Client: How does a binder grip a patch where aromatic rings and a proline lie among exposed backbone groups and charged side chains? That is the problem at this site on a thioredoxin family protein from Verrucomicrobiales.

The target is: MKSRILRWAIATVTLTTPLHAEFRTWTSTEGSKIQAEFVKVENESVTLKLLNGSISTFPESKLSQADQEFIKSSQTTVAAPSASTEKEKPTVPENRKAKWLTRMDKAKQESEETGLPIFVLFTGTTWCPYCIKLEKAVFSEKEFKSYANQHLVLLMLDFGPGGTPNNRRDEKLAKEFGVKGFPTYFLTNSEGKQLASGGYHDGITPSEFAKWVDSNASKS

The starting minibinder, 88 residues long, is: DRSREELLQLLREIKRALRRMIRRAPDEEDREFLQIFLQNAEEVERDPRRSPQALRFFLRQLIFALRQYGGPEDRPIIRRIRRMLERI

The two are predicted to dock like this:
Amino acid sequence: MKSRILRWAIATVTLTTPLHAEFRTWTSTEGSKIQAEFVKVENESVTLKLLNGSISTFPESKLSQADQEFIKSSQTTVAAPSASTEKEKPTVPENRKAKWLTRMDKAKQESEETGLPIFVLFTGTTWCPYCIKLEKAVFSEKEFKSYANQHLVLLMLDFGPGGTPNNRRDEKLAKEFGVKGFPTYFLTNSEGKQLASGGYHDGITPSEFAKWVDSNASKS
Amino acid sequence: DRSREELLQLLREIKRALRRMIRRAPDEEDREFLQIFLQNAEEVERDPRRSPQALRFFLRQLIFALRQYGGPEDRPIIRRIRRMLERI
């Protein structure tokens, strides 16, 4: 991140270090502490980016007085962080039909275009008993499909028996994600950064899965 | 070759247990699930040494299925599967 230009009072652009988004400790009015970088404040709500990359937005009044004063002083010194050049905002078409992609680069592209997180599924559709059970319990259900149309980019990485990779690209992804068994799935942002992980458990439902996604996809 | 014969004997016992569990399955969904394990046992049996990774994965997942759908008579099979996993 480039350095945030303080109000013209700093006359010289400090490009040597991008320190505006430095992580600091934020304290709630109840004394809870989190490590996060300041993103913005808008309409009395503050947006923070946590160490894991998650975005959290909540009322500014929930921060300690000291943190509220920090935000106030940051706003008065900054004319440019309203980030003069905004790209087109991502949109989800109302008629979108989510489909299972097989390439991470295509999933990232669709995630950028829609703003939706990527659901990355490591599976074995022809041989993996619990993978097949998960598919029947969740992915084949109309409720899941309807949810995914508006909430997920779907990426399926289908492996041969015993987790034998069908290609080197998918083998590399399994190693990068630390996949040890099947099924294994992840939720990622548009850059492929892991937000959450999971697998099959007895009694999993489309509704429970959607709540899991909502809890972890949040807040950008 | 003695190791291969031992594995084939274990696979025959596994298939017998799976067929018993399939007969006792309470509904069609459980029957279909267990049939996947039986098909996998038959695939492994055709060439047990083709993929040690596939054999280990099959045996590990089979332990969970035997615990969930099996009975006390299947405990000795679970112990044999664990001993086999230590050797492969």

Consultant: It has to cover greasy surface without stranding polar groups. Here, binder helix 2 lies along target Pro129, Tyr130, Ile132, Lys133 and Lys136, while helix 3 reaches target loops bearing Trp127, Gly162, Phe182 and Asp202. Every structure and binding verdict here comes from computation rather than experiment.

Client: With that design as the baseline, what does Asn40Val do in binder helix 2?

Consultant: Predicted affinity falls sharply. Asn40 hydrogen-bonds to the backbone of target Trp127, and the mutant has no reliable docked position. Valine's side chain cannot make that bond, which suggests that the amide helps locate the helix.

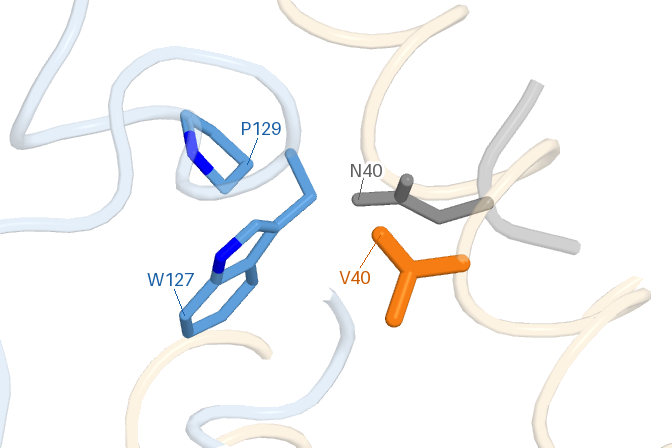
Asn40Val beside target Trp127 and Pro129, with the old side chain gray, the new one orange and target residues blue. The close-ups each come from a single predicted structure, whose polar contacts are dashed; the text follows the consensus of the predictions, so the two can differ.

Client: And Ile36Met, a turn away?

Consultant: It is a poorer predicted binder. Ile36 rests against target Pro129 and Ile132. Methionine keeps both and reaches Trp127, while binder Phe64 gains contact with target Tyr130. Ordering a flexible side chain may cost more than the extra contact returns.

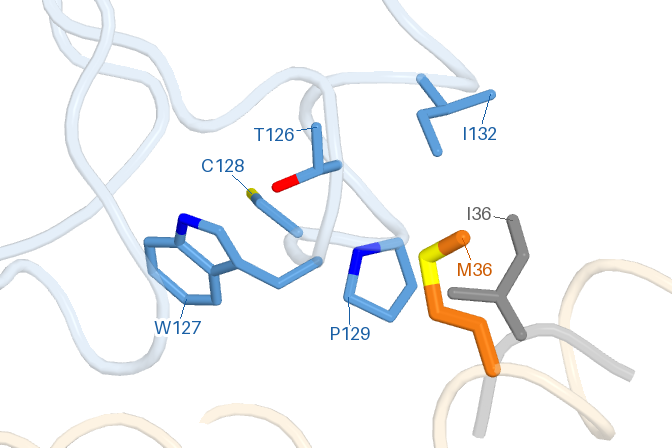
Ile36Met with target Trp127, Pro129 and Ile132.

Client: What about Phe37Tyr in the same helix?

Consultant: It is predicted to bind far more weakly. Phe37 lies against target Pro129, but with tyrosine no convincing complex emerges. The added hydroxyl may crowd the site or be buried without a partner.

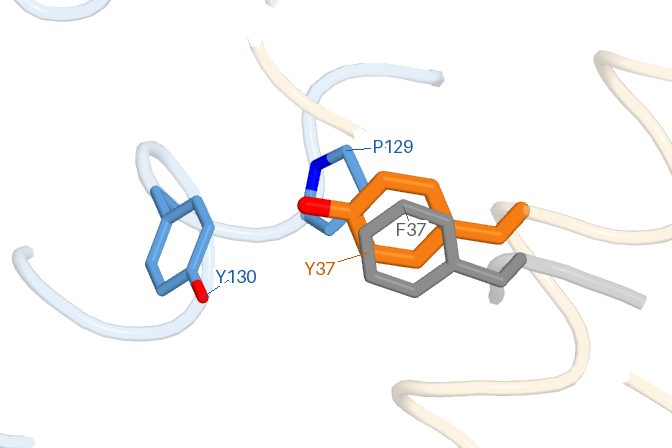
Phe37Tyr with target Pro129 and Tyr130.

Client: How does Phe57Ile fare in helix 3?

Consultant: Predicted affinity rises, and this mutant becomes the baseline. Isoleucine touches target Trp127 and Phe182, just as phenylalanine does, and binder Phe64 now meets target Tyr130. A smaller hydrophobic side chain may let the helix settle more comfortably against those rings.

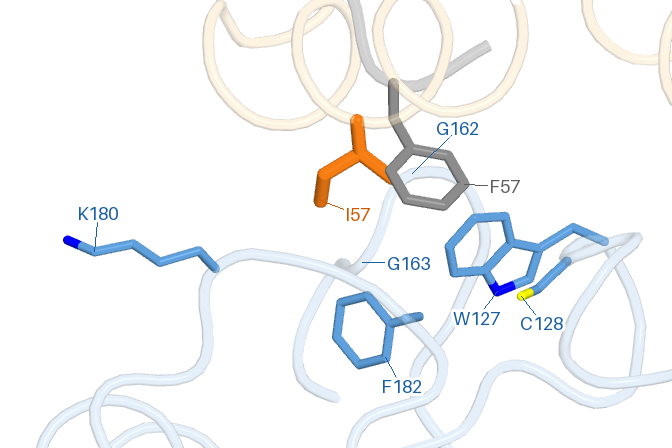
Phe57Ile among target Trp127, Gly162, Lys180 and Phe182.

Client: Farther along that helix, what comes of Gln68Glu?

Consultant: The mutant is predicted to bind more weakly. Gln68 hydrogen-bonds to target Asp202, whereas glutamate puts one negative charge beside another. That repulsion probably outweighs a new contact between binder Ile36 and target Trp127.

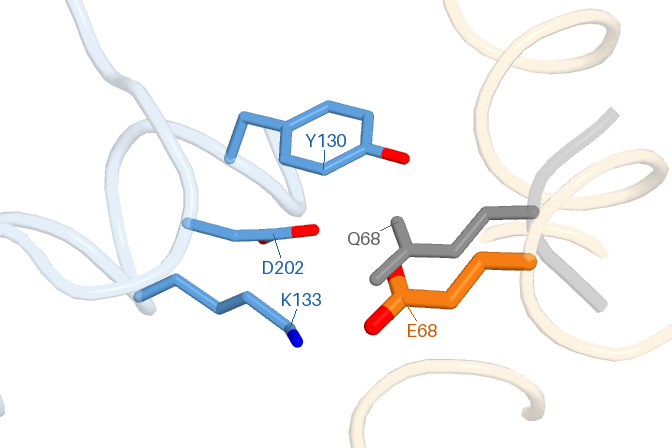
Gln68Glu with target Tyr130, Lys133 and Asp202.

Client: Back in helix 2, what about Phe33Tyr?

Consultant: It is a much poorer predicted binder. Phe33 nestles against target Pro129, Tyr130 and Lys133; tyrosine keeps only Lys133 and picks up Ile132. Target Tyr130 also loses its contact with binder Gln61, though it gains a hydrogen bond from binder Gln68. The hydroxyl seems to push the ring out of its seat.

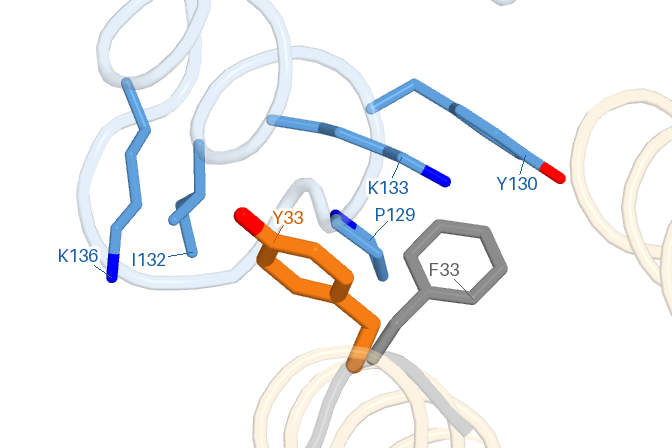
Phe33Tyr among target Pro129, Tyr130, Ile132 and Lys133.

Client: And Phe64Ile in helix 3?

Consultant: Predicted affinity falls. Both side chains lean on target Tyr130, so the contacts alone do not explain the drop.

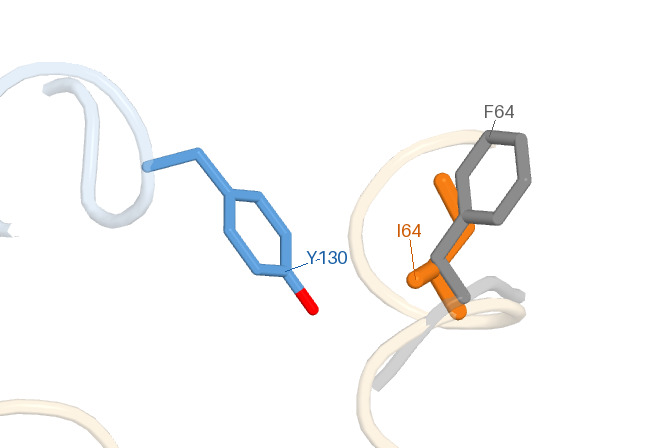
Phe64Ile beside target Tyr130.

Client: What happens with Phe33Glu?

Consultant: Predicted affinity falls steeply. The ring that covers target Pro129, Tyr130 and Lys133 is gone, and the binder's placement becomes uncertain. Even with a lysine nearby, a carboxylate appears ill suited to this largely nonpolar spot.

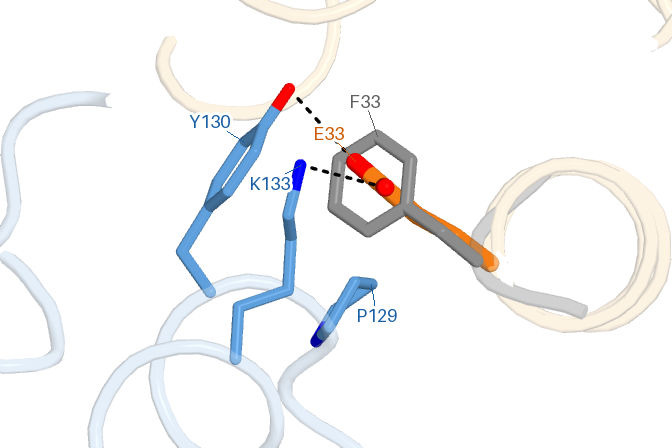
Phe33Glu with target Pro129, Tyr130 and Lys133.

Client: What does Val44Leu do in helix 2?

Consultant: This mutant is predicted to bind more tightly, so Leu44 joins Ile57 in the baseline. Neither valine nor leucine holds a lasting contact with the target, but binder Glu29 now rests against target Lys136. Leucine favors helices more than valine does and might improve the binder's internal packing, so the benefit is probably indirect.

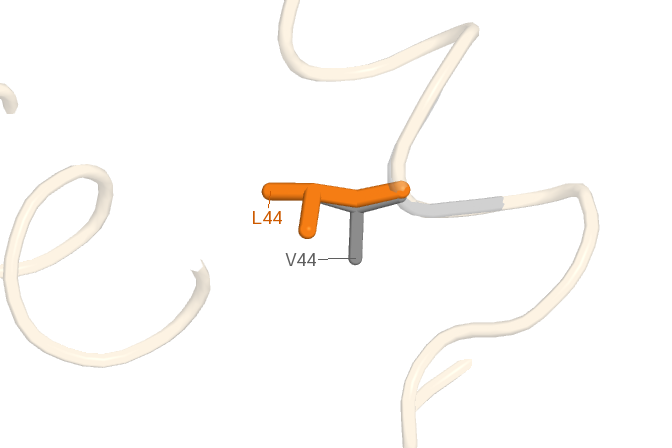
Val44Leu, with the old binder laid onto the new pose and no target residue close enough to draw.

Client: How about Phe37Leu?

Consultant: That is a far poorer predicted binder. In this baseline Phe37 touches both target Pro129 and Tyr130, and leucine leaves no dependable binding arrangement. Together with the tyrosine result, this suggests a need for a flat ring with no polar tip.

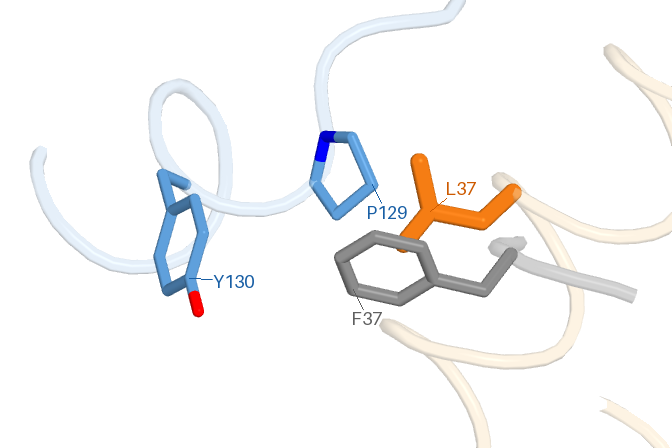
Phe37Leu beside target Pro129 and Tyr130.

Client: What follows from Gln61Val in helix 3?

Consultant: It is predicted to bind much more weakly. Valine keeps glutamine's contact with target Tyr130 but loses the hydrogen bond to the backbone of target Phe182. Binder Glu29 also loses its packing and salt bridge with target Lys136. This mutant alone cannot separate those losses from the effect of valine's shape.

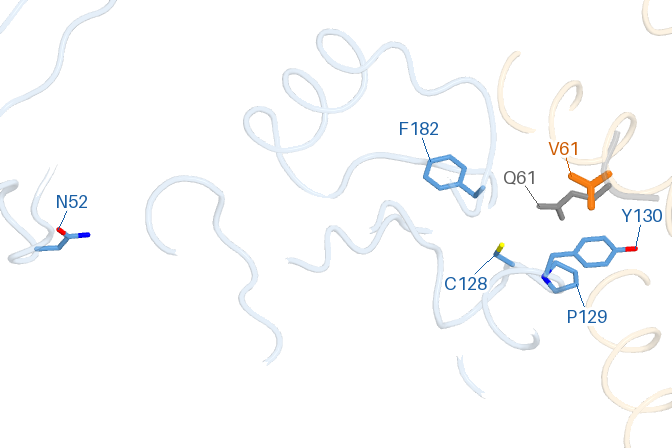
Gln61Val with target Pro129, Tyr130 and Phe182.

Client: And Ala65Phe, one turn on?

Consultant: Predicted affinity falls. The backbone of Ala65 hydrogen-bonds to target Tyr130, whereas phenylalanine only grazes that residue and the binder shifts. Binder Glu29 leaves target Lys136, binder Tyr69 replaces Gln68 as the partner of target Asp202, and binder Ile36 reaches target Trp127. There seems to be too little room for a ring.

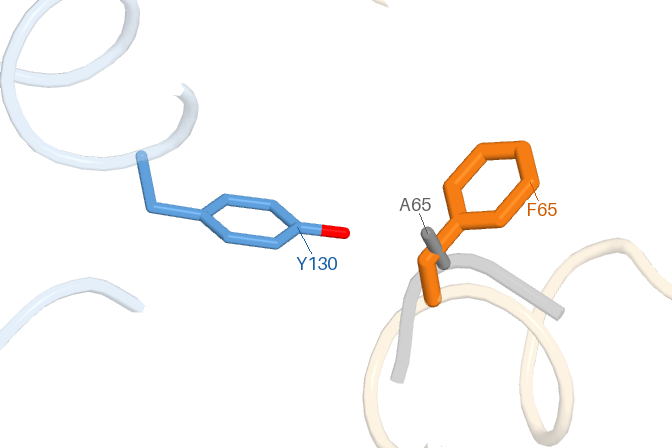
Ala65Phe beside target Tyr130.

Client: What about Phe33Val?

Consultant: The result is a much poorer predicted binder. Valine reaches target Lys133 but not Pro129 or Tyr130, and the salt bridge to target Lys136 passes from binder Glu29 to Glu32. Being hydrophobic is apparently not enough without phenylalanine's reach.

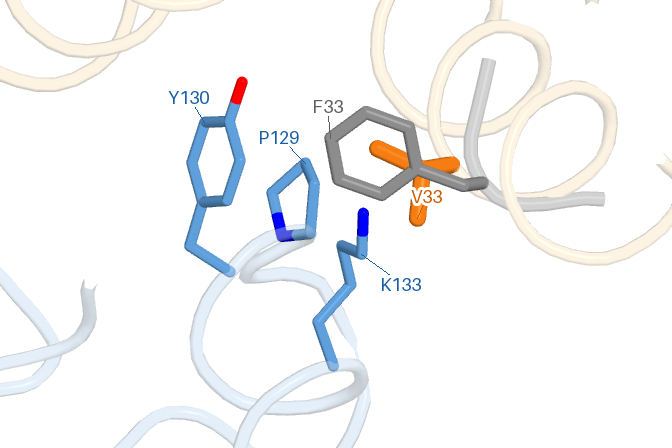
Phe33Val with target Pro129, Tyr130 and Lys133.

Client: How does Gln61Ala compare with the baseline?

Consultant: Predicted affinity is about unchanged, and the baseline keeps glutamine. Alanine still touches target Tyr130, yet loses the bond to target Phe182 and binder Glu29's hold on target Lys136, just as valine does. Those losses therefore seem tolerable, and valine's penalty more likely comes from its branched shape at this point in the helix.

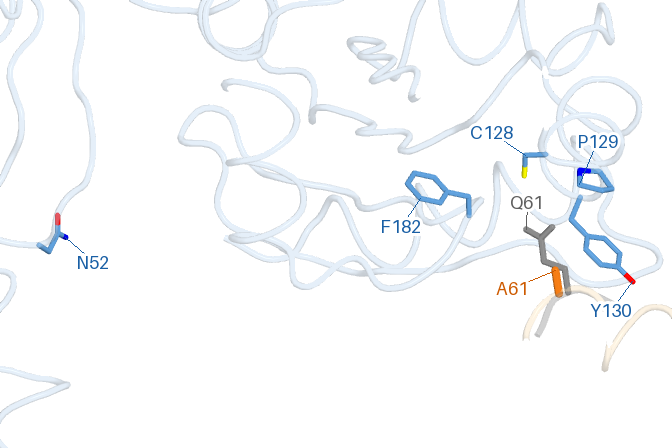
Gln61Ala with target Pro129, Tyr130 and Phe182.

Client: And Phe64Asn?

Consultant: It is a comparable predicted binder and is not carried forward. Asparagine keeps the contact with target Tyr130, while binder Glu32 takes over from Glu29 at target Lys136. A ring thus looks dispensable here, and isoleucine's drawback may be its branching.

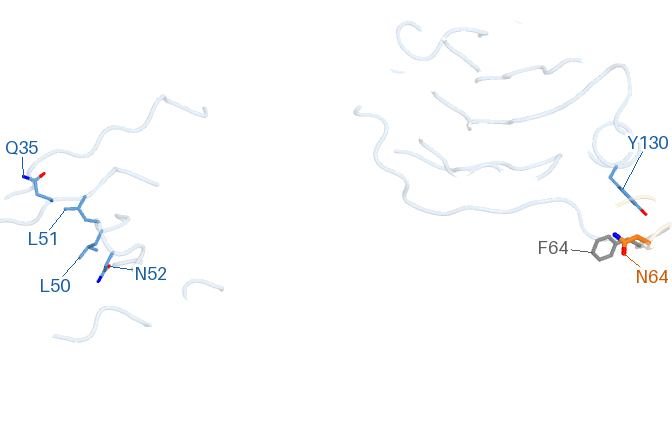
Phe64Asn with target Leu51, Asn52 and Tyr130.

Client: What does Arg82Ser do in helix 4?

Consultant: Predicted affinity holds roughly level, so arginine stays. Neither side chain engages the target consistently. Binder Glu32 again replaces Glu29 as the partner of target Lys136, apparently at little cost.

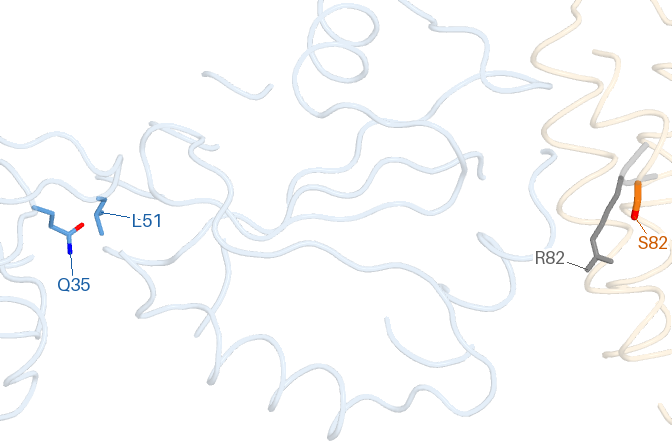
Arg82Ser with target Gln35 and Leu51.

Client: Which design comes out best overall?

Consultant: The one carrying Phe57Ile and Val44Leu, a far better predicted binder than the start, with a confidently modelled interface.

Its sequence is: DRSREELLQLLREIKRALRRMIRRAPDEEDREFLQIFLQNAEELERDPRRSPQALRIFLRQLIFALRQYGGPEDRPIIRRIRRMLERI

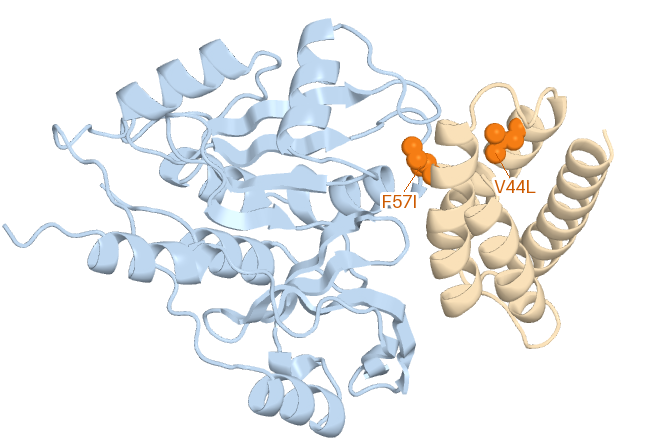
The final complex, with the target pale blue, the binder pale orange and the side chains from Phe57Ile and Val44Leu as orange spheres.

Client: So what does this target want from a binder?

Consultant: The predictions favor phenylalanine at binder positions 33 and 37, covering target Pro129 and Tyr130, and an asparagine at binder position 40 to bond with the backbone of target Trp127. They prefer isoleucine to methionine at binder position 36, and to phenylalanine at 57, which faces target Trp127 and Phe182. They also favor a small residue at binder position 65, a neutral amide at 68 opposite target Asp202, and leucine at binder position 44, away from direct contact.

Binder position 61 tolerates alanine, 64 asparagine and 82 serine, and the salt bridge to target Lys136 looks optional. On the binder, the predictions argue against adding a hydroxyl or removing the ring at 33 or 37, valine at 40 or 61, isoleucine at 64, bulk at 65, and negative charge at 33 or 68.